Designing a nanobody against a bacterial DUF2795 domain

How does one small protein surface accommodate grease and charge at once? The site on this target, a bacterial DUF2795 domain-containing protein, combines a proline-rich stretch, helices bearing hydrophobic side chains, and a scattering of acids, amides and lysines. A binder has to cover the nonpolar parts while finding partners for whichever polar groups it takes away from water.

The target sequence: MPEFYPPEPESDKKYPFGTKAILSVFKETKFPITRQEILQNYGNKEVEYKTGETMKVSEIFGDTKVDKFNSPDDLVQVFHEKLSQQ

The starting nanobody: QVQLQESGGGLVQPGGSLTLSCAASGYTISNFSQGWFRQAPGKENEGVAAIFNSGSIITYADSVKGRFTISRDNAKDTVYLRMNSLKPEDTAIYYCASWSWDLEDLYLYAYWGQGTQVTVSS

In silico complex, binder last:
Amino acid sequence: MPEFYPPEPESDKKYPFGTKAILSVFKETKFPITRQEILQNYGNKEVEYKTGETMKVSEIFGDTKVDKFNSPDDLVQVFHEKLSQQ
Amino acid sequence: QVQLQESGGGLVQPGGSLTLSCAASGYTISNFSQGWFRQAPGKENEGVAAIFNSGSIITYADSVKGRFTISRDNAKDTVYLRMNSLKPEDTAIYYCASWSWDLEDLYLYAYWGQGTQVTVSS
Repeated sequence: MPEFYPPEPESDKKYPFGTKAILSVFKETKFPITRQEILQNYGNKEVEYKTGETMKVSEIFGDTKVDKFNSPDDLVQVFHEKLSQQ
Repeated sequence: QVQLQESGGGLVQPGGSLTLSCAASGYTISNFSQGWFRQAPGKENEGVAAIFNSGSIITYADSVKGRFTISRDNAKDTVYLRMNSLKPEDTAIYYCASWSWDLEDLYLYAYWGQGTQVTVSS
């Protein structure tokens, strides 16, 4: 089940583990960016998606149907959808 | 001053329809992602539907797929949730939210409305 996680008022639950890690990988990225550019330029980078476990950017974005990413939110959503498949 | 105001809630019979609206002021919604969340008595808040700022990514909770449709009108800074085939389990307070991740400070900027009650009962 795909999930989306804006902060809730007065809630401890904000966003899945690894969300800031994926954003850090793309900190110097200019948007828009295509899936192909992501795979070519960032594909071997690793993201800790839970304690002690990593996933490559190529695993996160390799099989998504989203081809163009217009903002950091698009990256976060695809990452969260990938996590929901694990 | 950023504000989100929900409207359109109410009492409806099972099988009925409602359309919720969320009017935004103090910012331009096209630069943000928007979504609807709900909280039923005794349950945790859950995501219902979201439309991300590109408009090409739309997500629904499994429990509402095929029945609910999220849309937005950027010219009116308004987000909608069209709810068809309503069931008693859809009874909840529905909240509109708007958010955007900022890469420079790795921070999620988010705004929430005050909620609108939807009650589905015979």

Residues are numbered sequentially along each chain, without an antibody numbering scheme. All structures and outcomes here come from computation, and none from experiment. Each round modifies the parent sequence, meaning the best design so far, and is judged against it.

Round 1 pairs L103Y with A110M, both in CDR3. The binder's Leu103 rests against target Leu23, Phe31 and Pro72, while its Ala110 sits on target Pro7. The variant is predicted to underperform the parent sequence by a wide margin, and no reliable binding pose emerges. Both replacements are bulkier, so crowding is plausible, though either could be responsible.

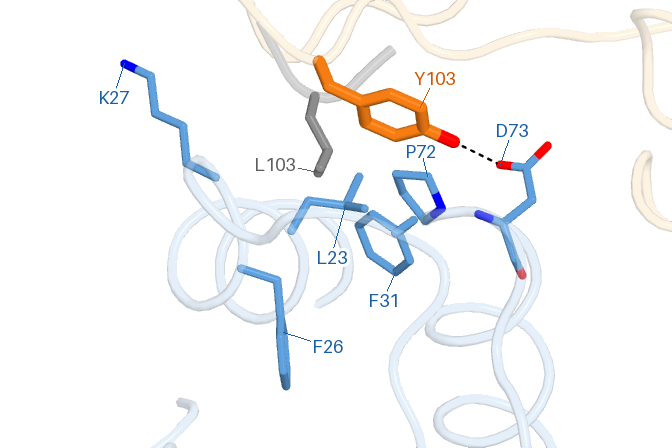
L103Y near target Leu23, Phe31 and Pro72, with the old side chain in gray, the new one in orange and target residues in blue. The close-ups each come from a single predicted structure, whose polar contacts are dashed; a bond that most other predictions lack is treated as absent in the text.

Round 2 tries W101E. This CDR3 tryptophan lies across target Tyr15, Thr19, Lys20, Leu23, Asp73 and Val76, and its backbone hydrogen-bonds to Asp73. Benchmarked against the parent sequence, the variant ranks far lower for predicted binding. The model cannot place it with confidence. Glutamate probably fails twice over, giving up a broad nonpolar surface and bringing negative charge toward the target's Asp73.

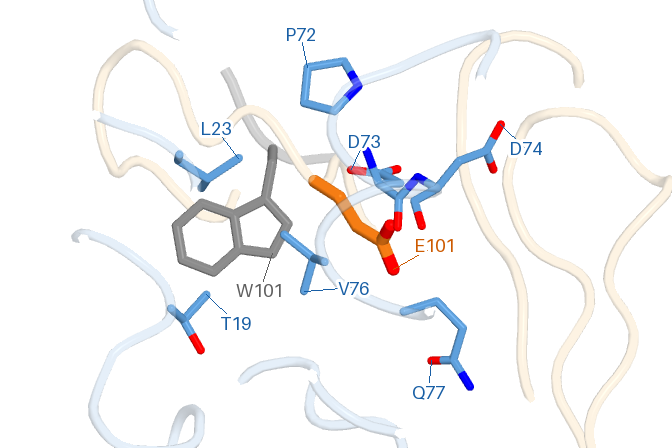
W101E laid onto the earlier design's pose, among target Thr19, Leu23, Asp73 and Val76.

Round 3 combines N53Y in CDR2 with L103R. The binder's Asn53 hydrogen-bonds to target Ser71, and Leu103 occupies the patch around target Leu23. Together the substitutions sharply reduce predicted affinity, again leaving no trustworthy pose. Arginine's charge seems ill suited to a greasy patch, but the tyrosine may share the blame.

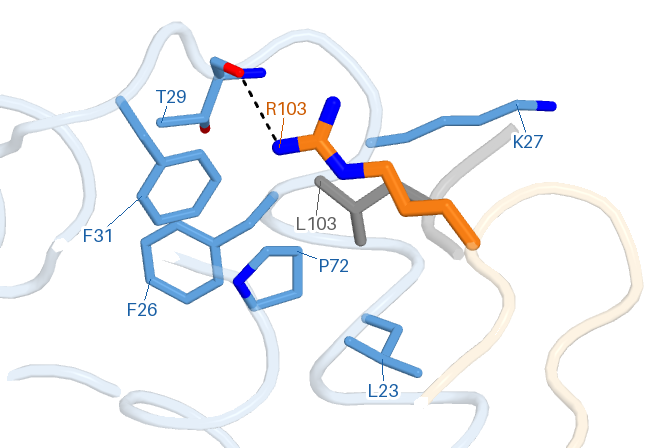
L103R beside target Leu23, Phe26, Phe31 and Pro72.

Round 4 brings S54Q and S56D in CDR2, plus A97G in CDR3. Ser54 leans on target Asn70, while Ser56 and Ala97 have no stable contact with the target. The affinity forecast is an improvement over the parent sequence, so all three are carried forward. Gln54 stays against Asn70, Asp56 adds a hydrogen bond to it, and Gly97 makes no lasting contact. Better polar pairing with the target's amide may explain the gain, although no substitution is tested alone.

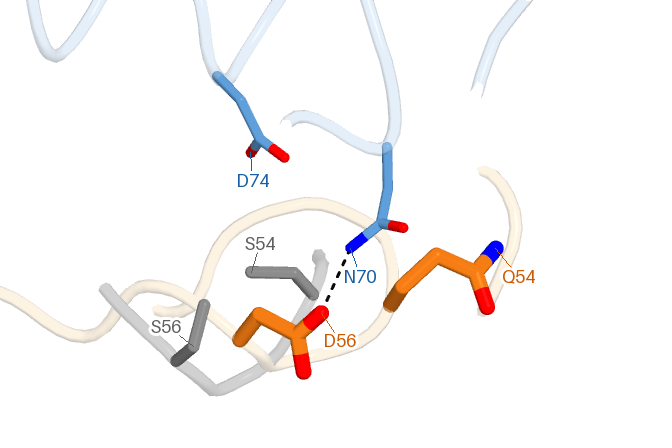
S54Q and S56D with target Asn70 and Asp74.

Round 5 tests N53E, where the binder's asparagine now rests against target Ser71. I'd call this a heavy loser for predicted binding. Glu53 keeps that contact and hydrogen-bonds to the serine, but its carboxylate lands close to target Asp73. Repulsion between the acids probably costs more than the hydrogen bond returns.

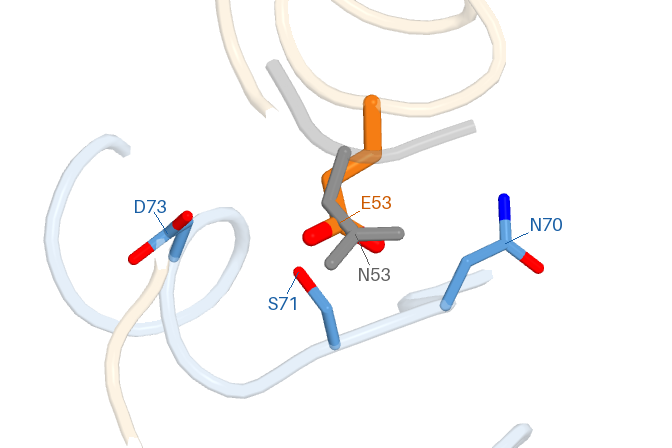
N53E near target Asn70, Ser71 and Asp73.

Round 6 makes F52S in CDR2, replacing a ring that lies against target Asp73 and Gln77. Modelled recognition of the target is better, and this variant becomes the parent sequence. Ser52 only grazes target Asp74 and Gln77, but the whole pose shifts. The binder's Ile57 now meets Gln77 and hydrogen-bonds to it through its backbone, while Ser33 loses its bond to Asp73 and Asp56 ends up near Asp74. The ring may have been propping the loop away from a better fit.

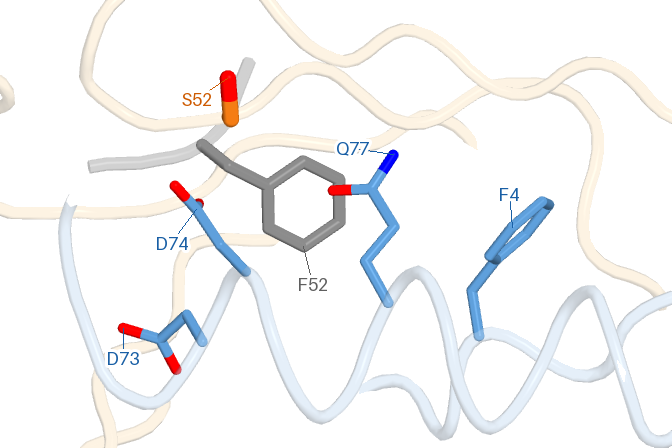
F52S with target Phe4, Asp73, Asp74 and Gln77.

Round 7 assesses I51N, at a CDR2 residue that just brushes target Gln77. The binder is expected to underperform the parent sequence. Asn51 has no stable target contact, and although binder Ser33 and Ser52 gain hydrogen bonds, Trp101 stops packing against target Asp73. The contacts offer no clear explanation, but isoleucine here commonly supports a nanobody's own core.

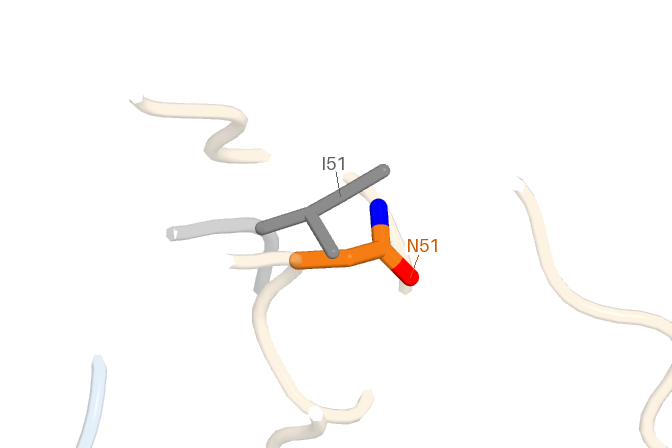
I51N, with no target residue close enough to be drawn.

Round 8 joins L108Y and A110L in CDR3. Leu108 lightly touches target Tyr5 and Tyr15, and Ala110 skims target Pro7. Set against the parent sequence, the variant ranks much lower for predicted binding, and no dependable pose is found. Light contact need not mean spare room, and one or both larger side chains may obstruct the target's N-terminal stretch.

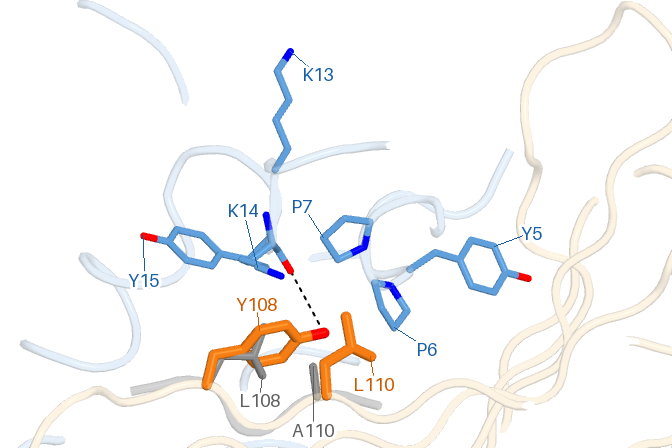
L108Y and A110L near target Tyr5, Pro7 and Tyr15.

Round 9 introduces S33D in CDR1, where the serine makes only glancing contact with target Asp73. The substitution greatly reduces predicted affinity, and the complex cannot be modelled confidently. As with N53E, an acid introduced beside the target's Asp73 is the likely trouble.

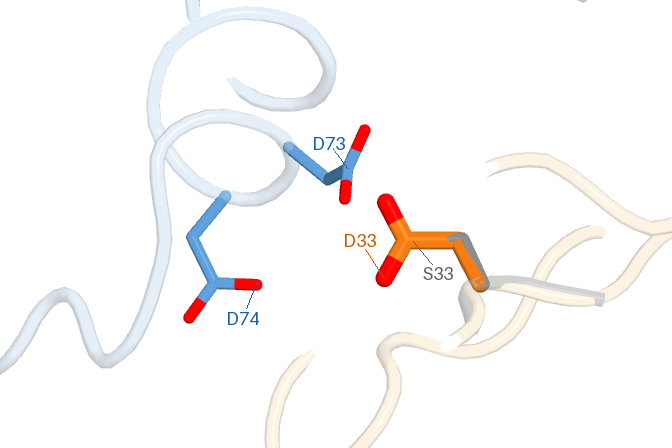
S33D laid onto the earlier design's pose, beside target Asp73 and Asp74.

Round 10 tries N53H. In the current pose, the binder's Asn53 is only loosely in touch with target Asn70 and Ser71. Computed affinity improves on the parent sequence, and the histidine is kept. His53 both packs against target Asp73 and hydrogen-bonds to it, though binder Asp56 lets go of Asn70. Histidine can donate a hydrogen bond to the carboxylate that glutamate would repel, which plausibly explains their opposite results.

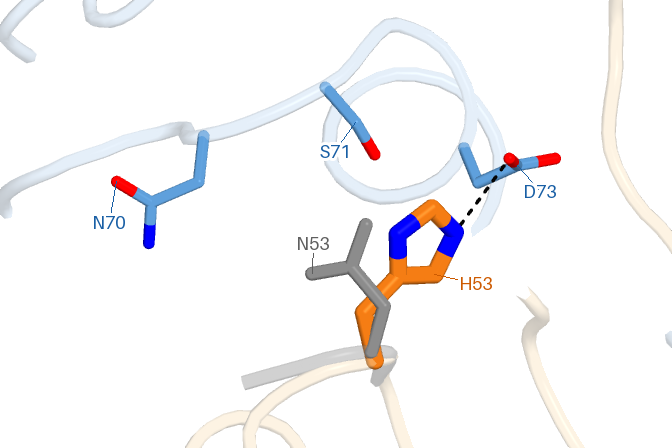
N53H with target Asn70, Ser71 and Asp73.

Round 11 couples the reversion Q54S with A110E. The binder's Gln54 lies against target Asn70 and hydrogen-bonds to it, while Ala110 now has no regular partner on the target. On predicted binding, I'd call the pair a loser by a long way. Ser54 still bonds to Asn70 and Glu110 forms a salt bridge with target Lys14, but His53 loses its hold on Asp73. That loss may outweigh an exposed salt bridge, though it cannot be traced to either substitution.

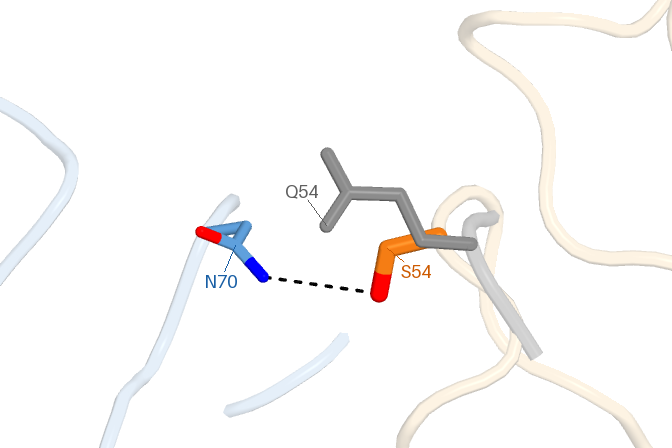
Q54S beside target Asn70.

Round 12 groups Q34M in CDR1 with G97A and A110E. None of the three original residues is in sustained contact with the target. Recognition is predicted to be poorer than with the parent sequence. Glu110 again reaches target Lys14, and Met34 and Ala97 find no stable partners. Meanwhile binder Ile57 loses target Gln77 and Trp101 trades packing on Asp73 for Val76, which suggests a less favorable seating that the salt bridge cannot offset.

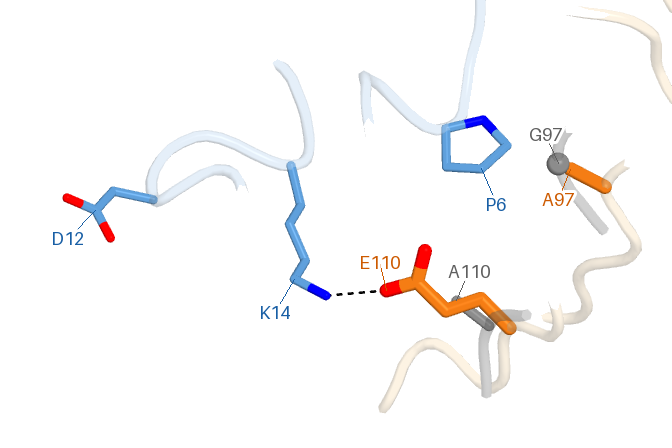
A110E and G97A with target Pro6, Asp12 and Lys14.

Round 13 assesses S33T together with D105T in CDR3. Ser33 grazes target Asp73, and Asp105 has no persistent target contact. The binder is predicted to outperform the parent sequence and takes its place. Neither threonine does much directly, with Thr33 just brushing target Asp73 and Gln77. However, binder Ser100 gains a hydrogen bond to Asp73, the backbone of Glu104 gains one to target Lys27, and Trp101 exchanges packing on Asp73 for Val76. The pair may settle CDR3 into a better position, and removing an acid could also help.

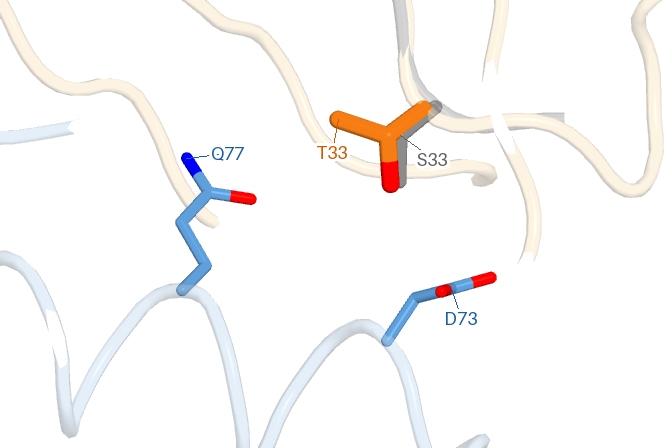
S33T near target Asp73 and Gln77.

Round 14 tests S100R, replacing the CDR3 serine that hydrogen-bonds to target Asp73. The variant ranks about level for predicted binding, so the parent sequence stays. Arg100 hardly meets the aspartate and forms no salt bridge, while binder Trp101 regains its packing there. These changes may roughly cancel. An opposite charge nearby is no guarantee of an ion pair.

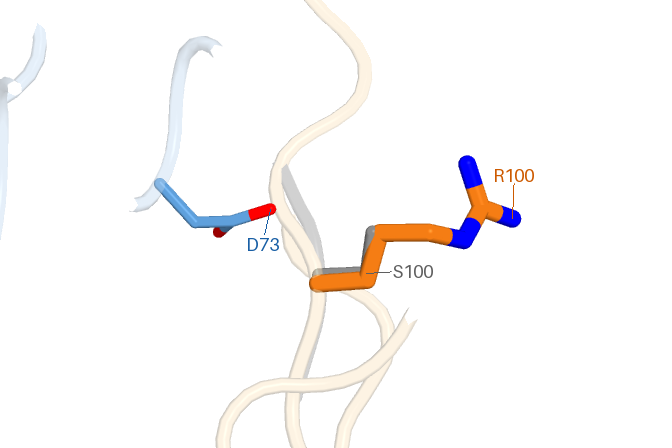
S100R beside target Asp73.

Round 15 combines A50V, S52N and W101V. The backbone of binder Ala50 hydrogen-bonds to target Gln77, Ser52 skims Asp74 and Gln77, and Trp101 spans the surface from Tyr15 to Val76. The substitutions reduce predicted affinity. Val50 packs against Gln77 without the backbone bond, and Asn52 bonds to Asp74. Val101 keeps its backbone bond to Asp73 and touches Leu23 and Pro72, but no longer reaches Tyr15, Thr19, Lys20 or Val76. That lost coverage is a likely cost, consistent with W101E, though it is not isolated here.

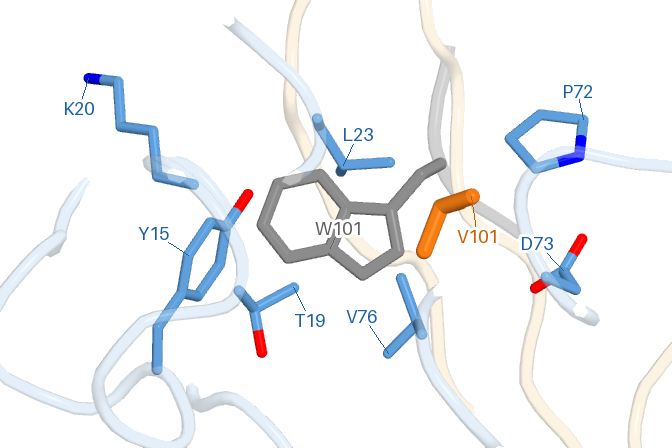
W101V among target Tyr15, Thr19, Lys20, Leu23 and Val76.

Round 16 pairs A50P with S100N. The binder's Ala50 bonds through its backbone to target Gln77, and Ser100 bonds to target Asp73. The affinity forecast is a steep decline from the parent sequence. Pro50 merely rests on Gln77 and Asn100 scarcely reaches Asp73, while binder Ile57 also loses its backbone bond to Gln77. Since arginine was tolerated at position 100, I suspect the proline, which lacks a backbone NH and could distort the strand.

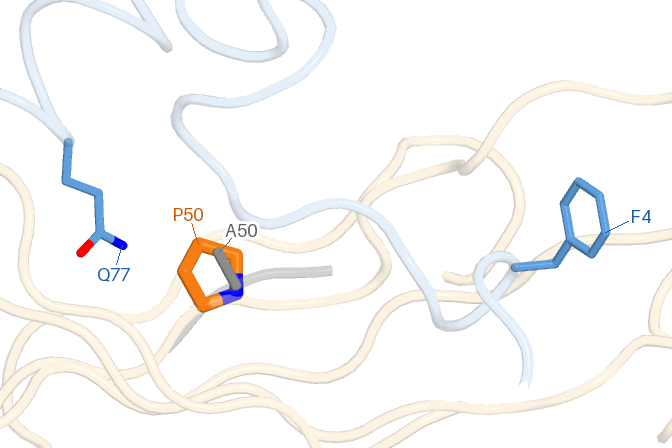
A50P with target Phe4 and Gln77.

Round 17 makes E104P in CDR3, where the glutamate's backbone hydrogen-bonds to target Lys27. I'd call it a loser for predicted binding. Pro104 retains only a faint contact with the lysine, and binder Trp112 comes away from target Pro9. Proline's rigid ring probably disfavors the loop shape that made the hydrogen bond possible.

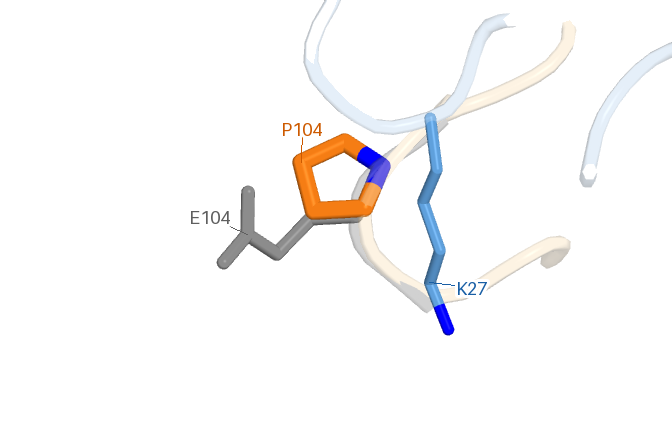
E104P beside target Lys27.

The best design is therefore the one from round 13, carrying S33T, F52S, N53H, S54Q, S56D, A97G and D105T. It is predicted to bind far better than the starting nanobody, and its interface is modelled with confidence.

Its sequence: QVQLQESGGGLVQPGGSLTLSCAASGYTISNFTQGWFRQAPGKENEGVAAISHQGDIITYADSVKGRFTISRDNAKDTVYLRMNSLKPEDTAIYYCGSWSWDLETLYLYAYWGQGTQVTVSS

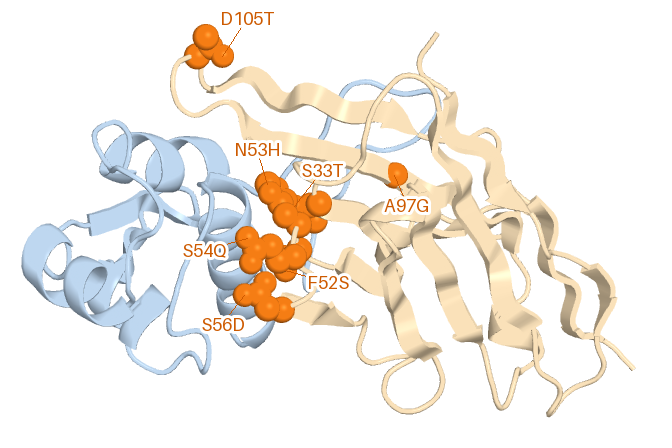
The final complex, with the target in pale blue, the binder in pale orange and the side chains that differ from the start as orange spheres.

So what does this target want? The predictions favor a hydrophobic CDR3 over the helical surface around target Leu23, with a broad aromatic at binder position 101 and leucines at 103 and 106. Binder Phe37, Trp99, Tyr95 and Trp112 cover target Pro6 and Pro9, although these positions were never varied.

On the polar side, the predictions favor hydrogen-bond donors facing target Asp73, supplied by His53, Ser100 and the backbone of Trp101. They also favor a polar partner for Asn70, such as Gln54, and a small residue at binder position 52 that lets Ile57 settle against Gln77. The backbone bonds from binder positions 50 and 57 to Gln77, and from 104 to Lys27, look worth preserving.

The things the predictions argue against are acids at binder positions 33, 53 and 101, all close to Asp73, although Asp56 is tolerated near Asp74. Proline at 104 and a polar replacement for Ile51 also fare badly. With less certainty, because they were only tried alongside other substitutions, the same goes for proline at 50 and larger side chains at 103, 108 and 110.